Reshaping a minibinder against a flavin reductase

The starting design is a 79-residue minibinder that rests a strand and a helix against a flavin reductase family protein from Alicyclobacillaceae. Every structure and outcome here is computed, so a better design means a better predicted interface, untested by experiment.

Target sequence: MVQTVDKTEFRKVLGQFATGVTVVTMEADDGIHGMTANSFTSVSLEPPLVLVCIAKGSRMAKHIQSSHSFCITILAAQQESLSRYFAGGRGLDVKPDFEFVPFSGTHRVAGGLGALACERADVFSAGDHDIVLGRVISLYRAEEAIEPLLFFAGAYAERRRDE

Starting binder: MVRALTRGDITVFAEVVDDPKATEDTKAVRLRLKEGDDERNLPAPFFAPASMTDEQILDKAIEALEDNYQDILSFLNGI

Folding the sequences together gives this model.
């Protein structure tokens, strides 16, 4: 018998784990779709594997079954507006200025710290999310040092600046 | 002015609010979720064009909620 935990406390505890922020992109019939995600992690070096968790019922979840490739772009500190836009603000937020850049058969978002082009290796149903495993086929890393966009305690955060 | 969308036990409220990150060209829109006694805001507000009236902004907020319901719930629940 599984004991339930309080949803509010669960979110608060999870929020103590500071993360970066990514945008996952996939190509569909009507264009390139993006989704903001912080449920990203490295999985393996050999083979090179990563994962991202995608909520069932999200727009992106509809494309997972038909798309064999996707890209994960790691967002810069200046890209908070882009994070909001792809988190569901698309019909409400002022559209931020950004470009999709072709990247090894996928598209990355310009301006990020780095990006991973992936082939979909597997999909696992896990409660109210799907775990999408990606085999990394190409890497991009920004030439200049760029500060990351951070997420902590349910809010966007900043790194402490060098003095 | 507040607008709301209810589906099942969840109500999402949209409201044009003051926010220090809003510019002359934007207005801040806060989404707030209520489920029973649990109540919380988005991690950050959205920013709509200041050229829109508050009524126009709230109409679009409800439309966006209807079109992107699960995505917005995920954002409200924490990415």

On the binder's strand, Phe46 lies against the target's Arg84 and its loop from Gly88 to Asp93, while Phe47 makes backbone hydrogen bonds to the target's Asp93 and Val94. The binder's helix hydrogen bonds to the target's Arg59 through Asp67, Asn68 and Asp71. Salt bridges join binder Lys21 to target Glu80 and binder Asp38 to target Arg11. Each new design makes its substitutions in the running best, initially this binder.

What happens on changing both aspartate 38 and aspartate 67 to tryptophan? The design comes out behind in the prediction. Asp38 had a hydrogen bond to the target's Thr8 besides its salt bridge, and Asp67 bonded through its backbone to the target's Arg59. The variant cannot be placed reliably, but trading acids for bulky rings near arginines plausibly costs charge complementarity.

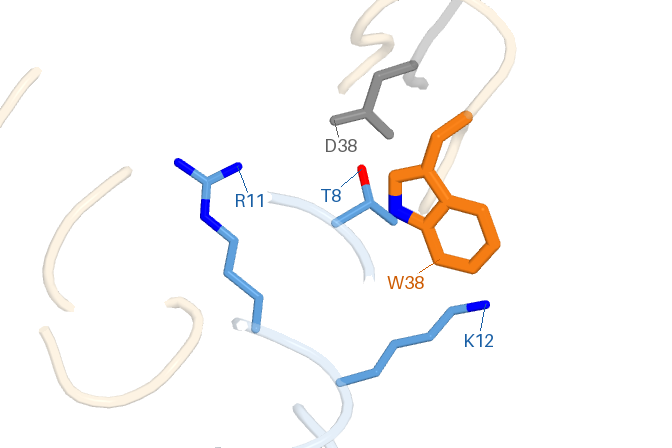
Aspartate 38 to tryptophan near the target's Thr8, Arg11 and Lys12, with the old side chain gray, the new one orange and target residues blue. These views use one predicted model apiece and draw its polar contacts as dashes; a bond that most other predictions lack is treated as absent in the text.

How about asparagine 68 to leucine with glutamine 70 to arginine? This pair also falls behind, and its position on the target is uncertain. Leucine's side chain cannot replace Asn68's hydrogen bond to the target's Arg59. Gln70 lay against the target's Gly57 and Ser58, where an arginine may be unwelcome among nearby positive charges.

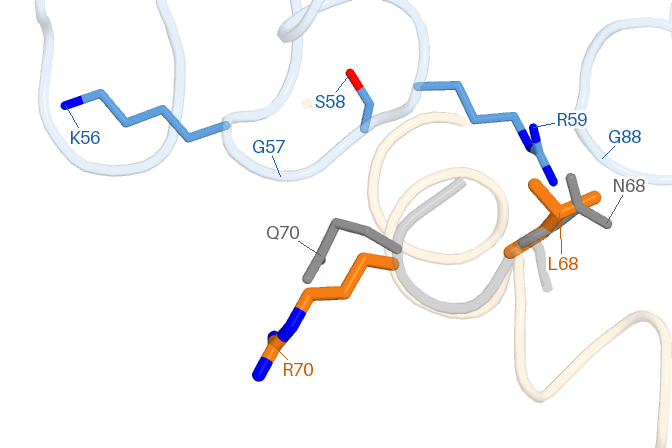
Glutamine 70 to arginine and asparagine 68 to leucine, laid onto the earlier pose, with the target's Lys56 to Arg59 and Gly88.

What comes of threonine 26 to asparagine, arginine 40 to histidine, proline 43 to tyrosine and phenylalanine 47 to aspartate? The prediction puts them behind the running best, with no dependable binding arrangement. On the target, Thr26 grazed Val94, Arg40 met Arg11, Pro43 touched Phe151 and Gly154, and Phe47 leaned on Arg84. Losing that ring and adding an acid near the target's Asp93 could hurt, though no single substitution can be blamed.

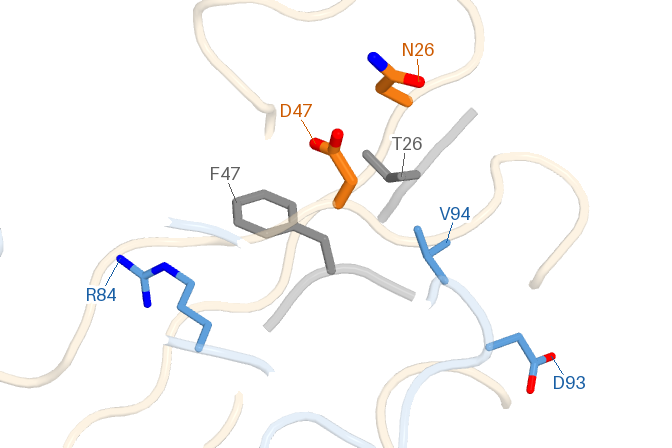
Phenylalanine 47 to aspartate and threonine 26 to asparagine, with the target's Arg84, Asp93 and Val94.

What about lysine 60 to arginine and alanine 64 to valine? The design comes out ahead and becomes the running best. Lys60 only brushed the target's Gly91 and Leu92, whereas Arg60 rests against both and hydrogen bonds to the Gly91 backbone. Val64 keeps alanine's contact with Gly91 and also reaches Leu92. Together they seem to fit this loop more closely, although binder Pro43 loses touch with target Gly154.

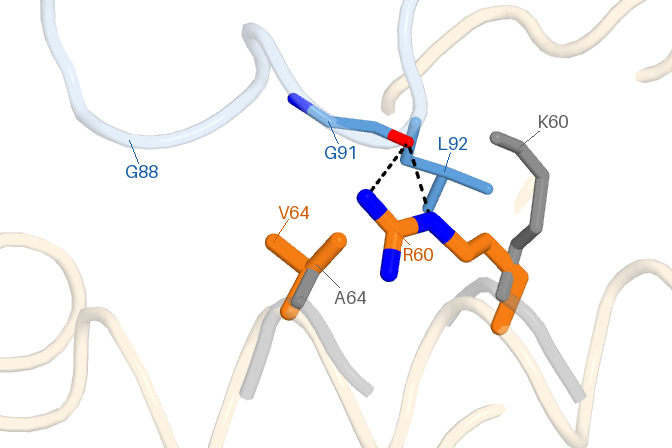
Alanine 64 to valine and lysine 60 to arginine, with the target's Gly88, Gly91 and Leu92.

How do serine 74 to asparagine and isoleucine 79 to phenylalanine fare? They come out about level and are not kept. Asn74 settles against the target's Ala55, which serine scarcely reached. Ile79 touched the target's Phe10, Leu14 and His129, and Phe79 retains only Leu14, so gains and losses may cancel.

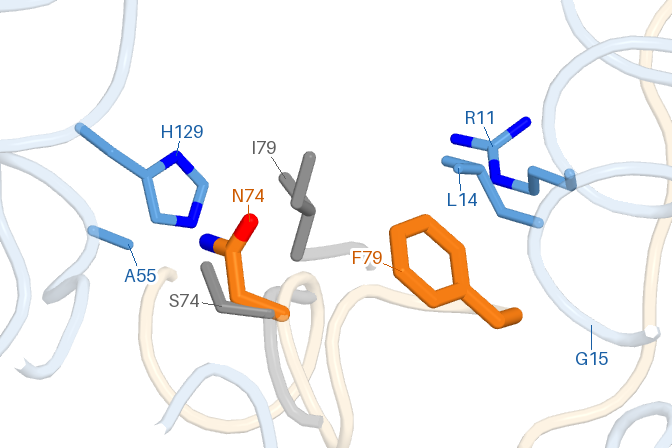
Isoleucine 79 to phenylalanine and serine 74 to asparagine, with the old binder laid onto the new pose near the target's Arg11, Leu14, Ala55 and His129.

What if the substitutions are arginine 40 to lysine, phenylalanine 46 to leucine, aspartate 67 to serine and aspartate 71 to valine? This design lands far behind in the prediction, and no trustworthy pose emerges. Lysine keeps the positive charge beside the target's Arg11, but leucine offers less surface than Phe46 spread across the target's loop. Both acids beside the target's Arg59 also disappear. Either loss could matter.

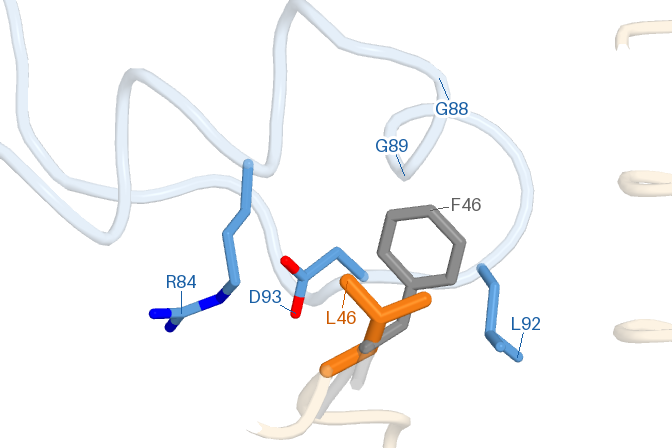
Phenylalanine 46 to leucine, with the target's Arg84, Gly88, Gly89, Leu92 and Asp93.

Where do alanine 4 to serine, glutamine 70 to methionine, phenylalanine 75 to tyrosine and isoleucine 79 to phenylalanine lead? They come out ahead, and all join the running best. Tyr75 keeps the contact with the target's Ala87, and its hydroxyl allows a new hydrogen bond to the target's Tyr156. Met70 touches the target's Gly57 as glutamine did, Ser4 has no lasting contact, and Phe79 gives up isoleucine's contacts for glancing ones. The hydrogen bond is a tempting explanation, but it is not tested alone.

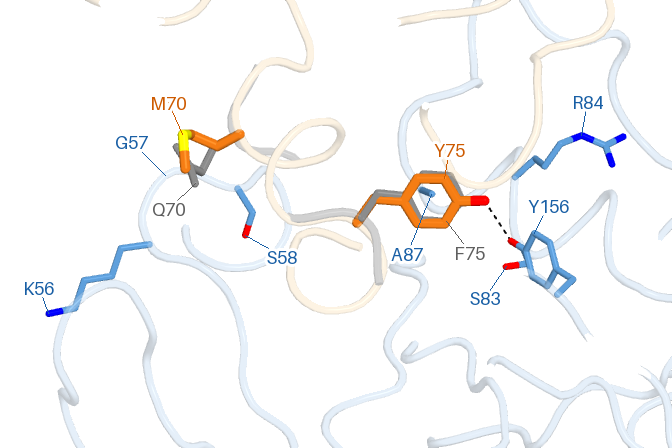
Phenylalanine 75 to tyrosine and glutamine 70 to methionine, with target residues including Gly57, Ala87 and Tyr156.

What do glutamine 56 to glutamate and serine 74 to asparagine do? The prediction is essentially unchanged, and the running best stays. Binder position 56 makes no steady contact either way. Asn74 again reaches the target's Ala55, but the salt bridge from binder Asp38 to target Arg11 is lost, perhaps offsetting it.

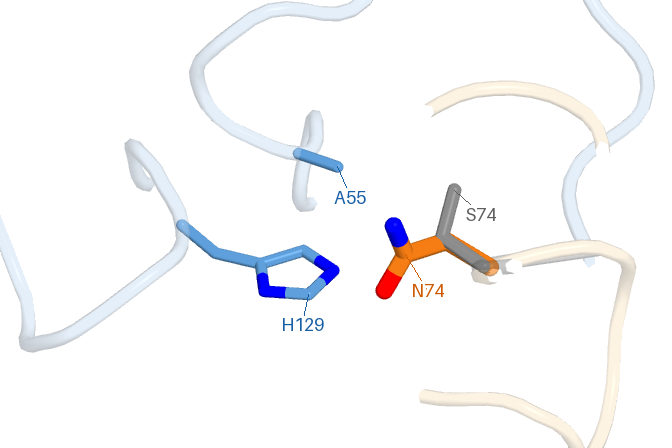
Serine 74 to asparagine, with the target's Ala55 and His129.

How does proline 43 to tyrosine with phenylalanine 47 to glycine compare? It comes out far behind. Tyr43 touches the target's Ala87 in place of Phe151 and Tyr156. Gly47 preserves the backbone hydrogen bonds but has no side chain to lay against the target's Arg84, and binder Lys21 loses its salt bridge. Backbone bonding alone appears insufficient, though removing proline may also loosen the binder's loop.

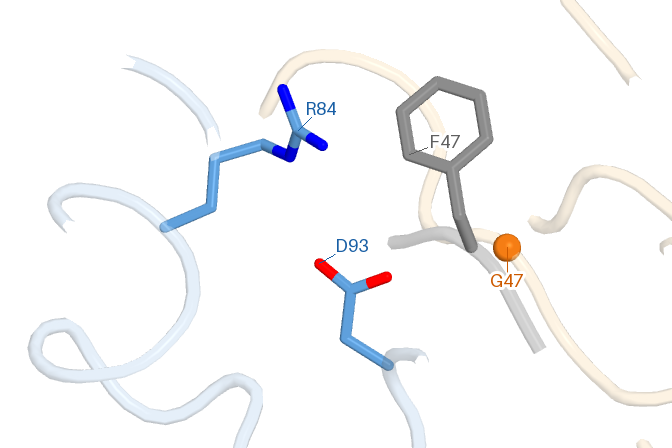
Phenylalanine 47 to glycine, with the target's Arg84 and Asp93.

What follows from glutamate 15 to threonine, arginine 30 to methionine, serine 74 to asparagine and leucine 76 to methionine? The prediction puts this design ahead, making it the running best. Binder positions 15 and 30 have no steady contacts before or after. Flexible Met76 keeps leucine's contacts with the target's Thr36, Asn38, Phe151 and Tyr156 and extends to Val21, while Asn74 meets the target's Ala55. Binder Asp71 gains a salt bridge to target Arg59, and binder Asn77 gains hydrogen bonds. Since Asn74 featured in level designs earlier, the gain may depend on its companions.

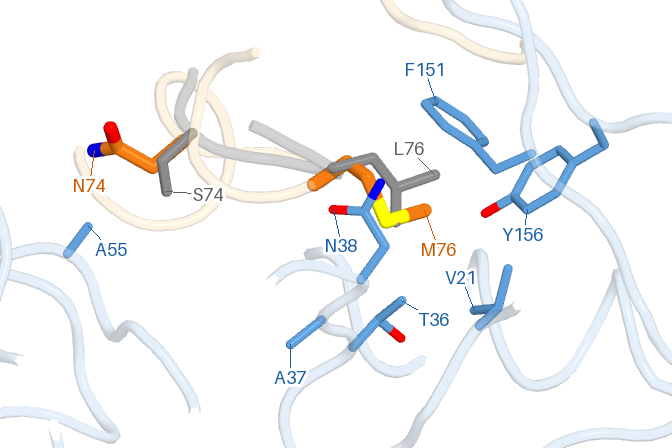
Leucine 76 to methionine and serine 74 to asparagine, with target residues including Val21, Thr36, Asn38, Ala55, Phe151 and Tyr156.

And methionine 52 to leucine with asparagine 77 to phenylalanine? This pair comes out ahead and is carried forward. Binder position 52 stays clear of the target. Asn77 hydrogen bonded to the target's Ser39 and Cys53 backbone, whereas Phe77 lies against the target's Arg11, and aromatic rings often pair well with arginine. Binder Ala48 gains target Leu92, but Arg60's hydrogen bond and Asp71's salt bridge vanish, so the contacts do not fully explain the gain.

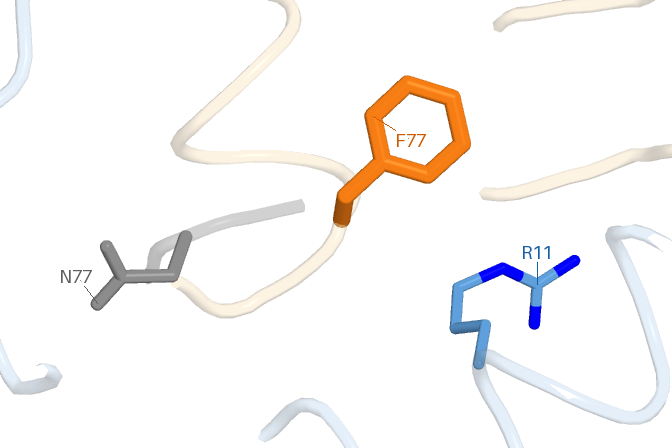
Asparagine 77 to phenylalanine beside the target's Arg11, with the old binder laid onto the new pose.

What is the effect of glutamate 35 to aspartate, phenylalanine 46 to isoleucine, phenylalanine 47 to tyrosine and methionine 70 to glutamate? The design drops behind in the prediction. The shorter Asp35 loses a salt bridge to the target's Lys7. Ile46 holds the target's Leu92 and Asp93 but lets go of Arg84, Gly88 and Gly89. Tyr47 and Glu70 keep their predecessors' contacts, which points toward the first two substitutions as likely causes.

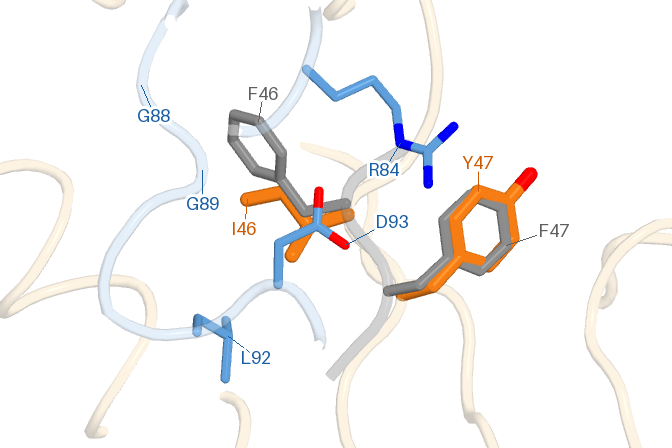
Phenylalanine 46 to isoleucine and phenylalanine 47 to tyrosine, with the target's Arg84, Gly88, Gly89, Leu92 and Asp93.

What about proline 43 to alanine and tyrosine 75 to phenylalanine? The result is roughly a tie, and neither is adopted. Ala43 touches the target's Phe151 as proline did. Phe75 loses the hydrogen bond to the target's Tyr156 but contacts more of the target, including Val21, Thr36 and Phe151. Wider contact may compensate, so the hydroxyl looks dispensable here.

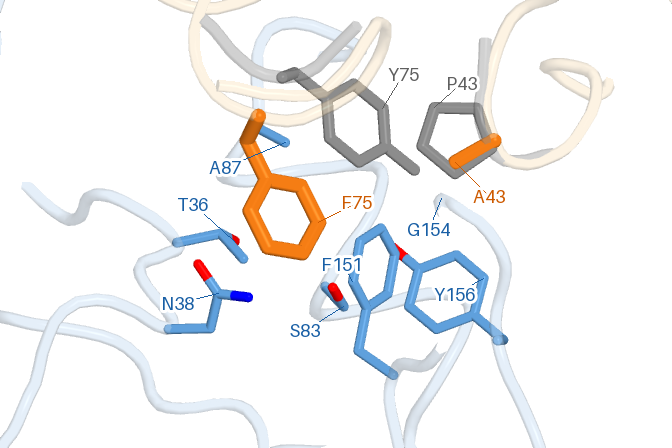
Tyrosine 75 to phenylalanine and proline 43 to alanine, with target residues including Thr36, Ala87, Phe151 and Tyr156.

How do proline 43 to glutamine, alanine 44 to tryptophan, alanine 61 to leucine and asparagine 68 to alanine perform? They come out far behind, leaving the binder's placement in doubt. Pro43, Ala44 and Ala61 sat by the target's Phe151, Tyr156 and Leu92 respectively, where larger side chains may not fit. Alanine also cannot make Asn68's hydrogen bond to the target's Arg59.

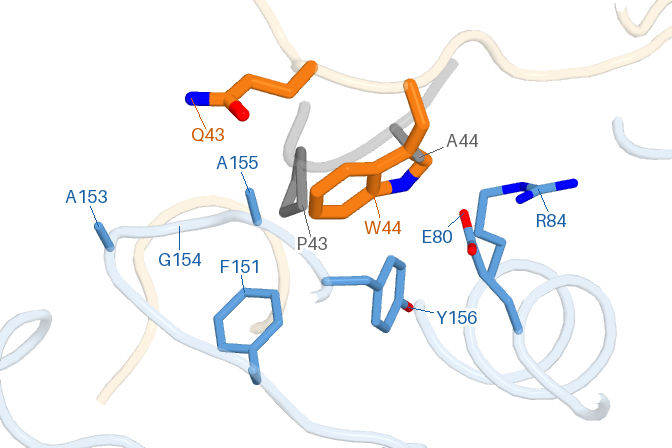
Alanine 44 to tryptophan and proline 43 to glutamine, with target residues including Arg84, Phe151 and Tyr156.

What happens with methionine 30 to arginine, alanine 44 to glycine, proline 49 to leucine and glutamine 56 to glutamate? The prediction places them far behind. Binder positions 30 and 56 remain off the interface, and Leu49 keeps proline's contact with the target's Val94. Gly44 loses the target's Tyr156 and just skims Arg84, while binder Tyr75 loses its hydrogen bond. Adding glycine and removing proline could both make the backbone more flexible, which may help explain so large a drop.

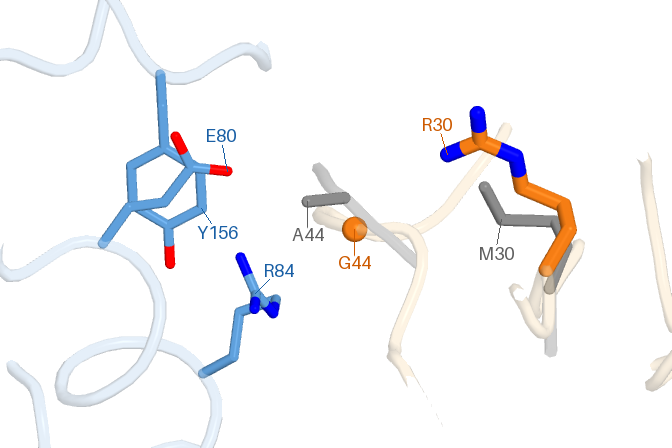
Alanine 44 to glycine and methionine 30 to arginine, with the target's Glu80, Arg84 and Tyr156.

The best design overall is the one that added Leu52 and Phe77. It also carries Ser4, Thr15, Met30, Arg60, Val64, Met70, Asn74, Tyr75, Met76 and Phe79, and comes out far ahead of the start, with a confidently predicted interface.

Final binder: MVRSLTRGDITVFATVVDDPKATEDTKAVMLRLKEGDDERNLPAPFFAPASLTDEQILDRAIEVLEDNYMDILNYMFGF

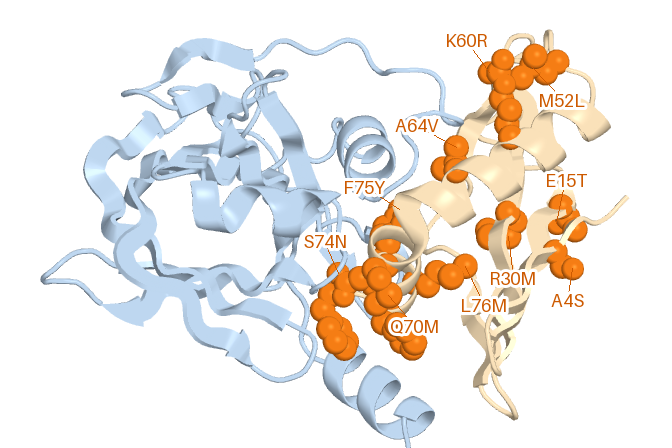
The final complex, with the target pale blue, the binder pale orange and side chains that differ from the start as orange spheres.

For this target, the predictions favor aromatic rings at binder positions 46 and 47, against the target's Arg84 and the loop that follows it, with the backbone bonds to Asp93 and Val94 intact. They favor binder Arg60 and Val64 around the target's Leu92, tyrosine or phenylalanine at 75 near the target's Ala87 and Tyr156, and designs carrying Met76 and Phe77. The binder's polar contacts look worth keeping: Asn68 and Asp71 with target Arg59, Asp38 with Arg11, Glu35 with Lys7 and Lys21 with Glu80.

The predictions disfavor designs that strip the ring from binder position 46 or 47, put bulky residues at 43 or 44 or glycine at 44, or replace polar partners of the target's arginines with hydrophobic ones. Because substitutions always came in groups, each of these preferences is an inference.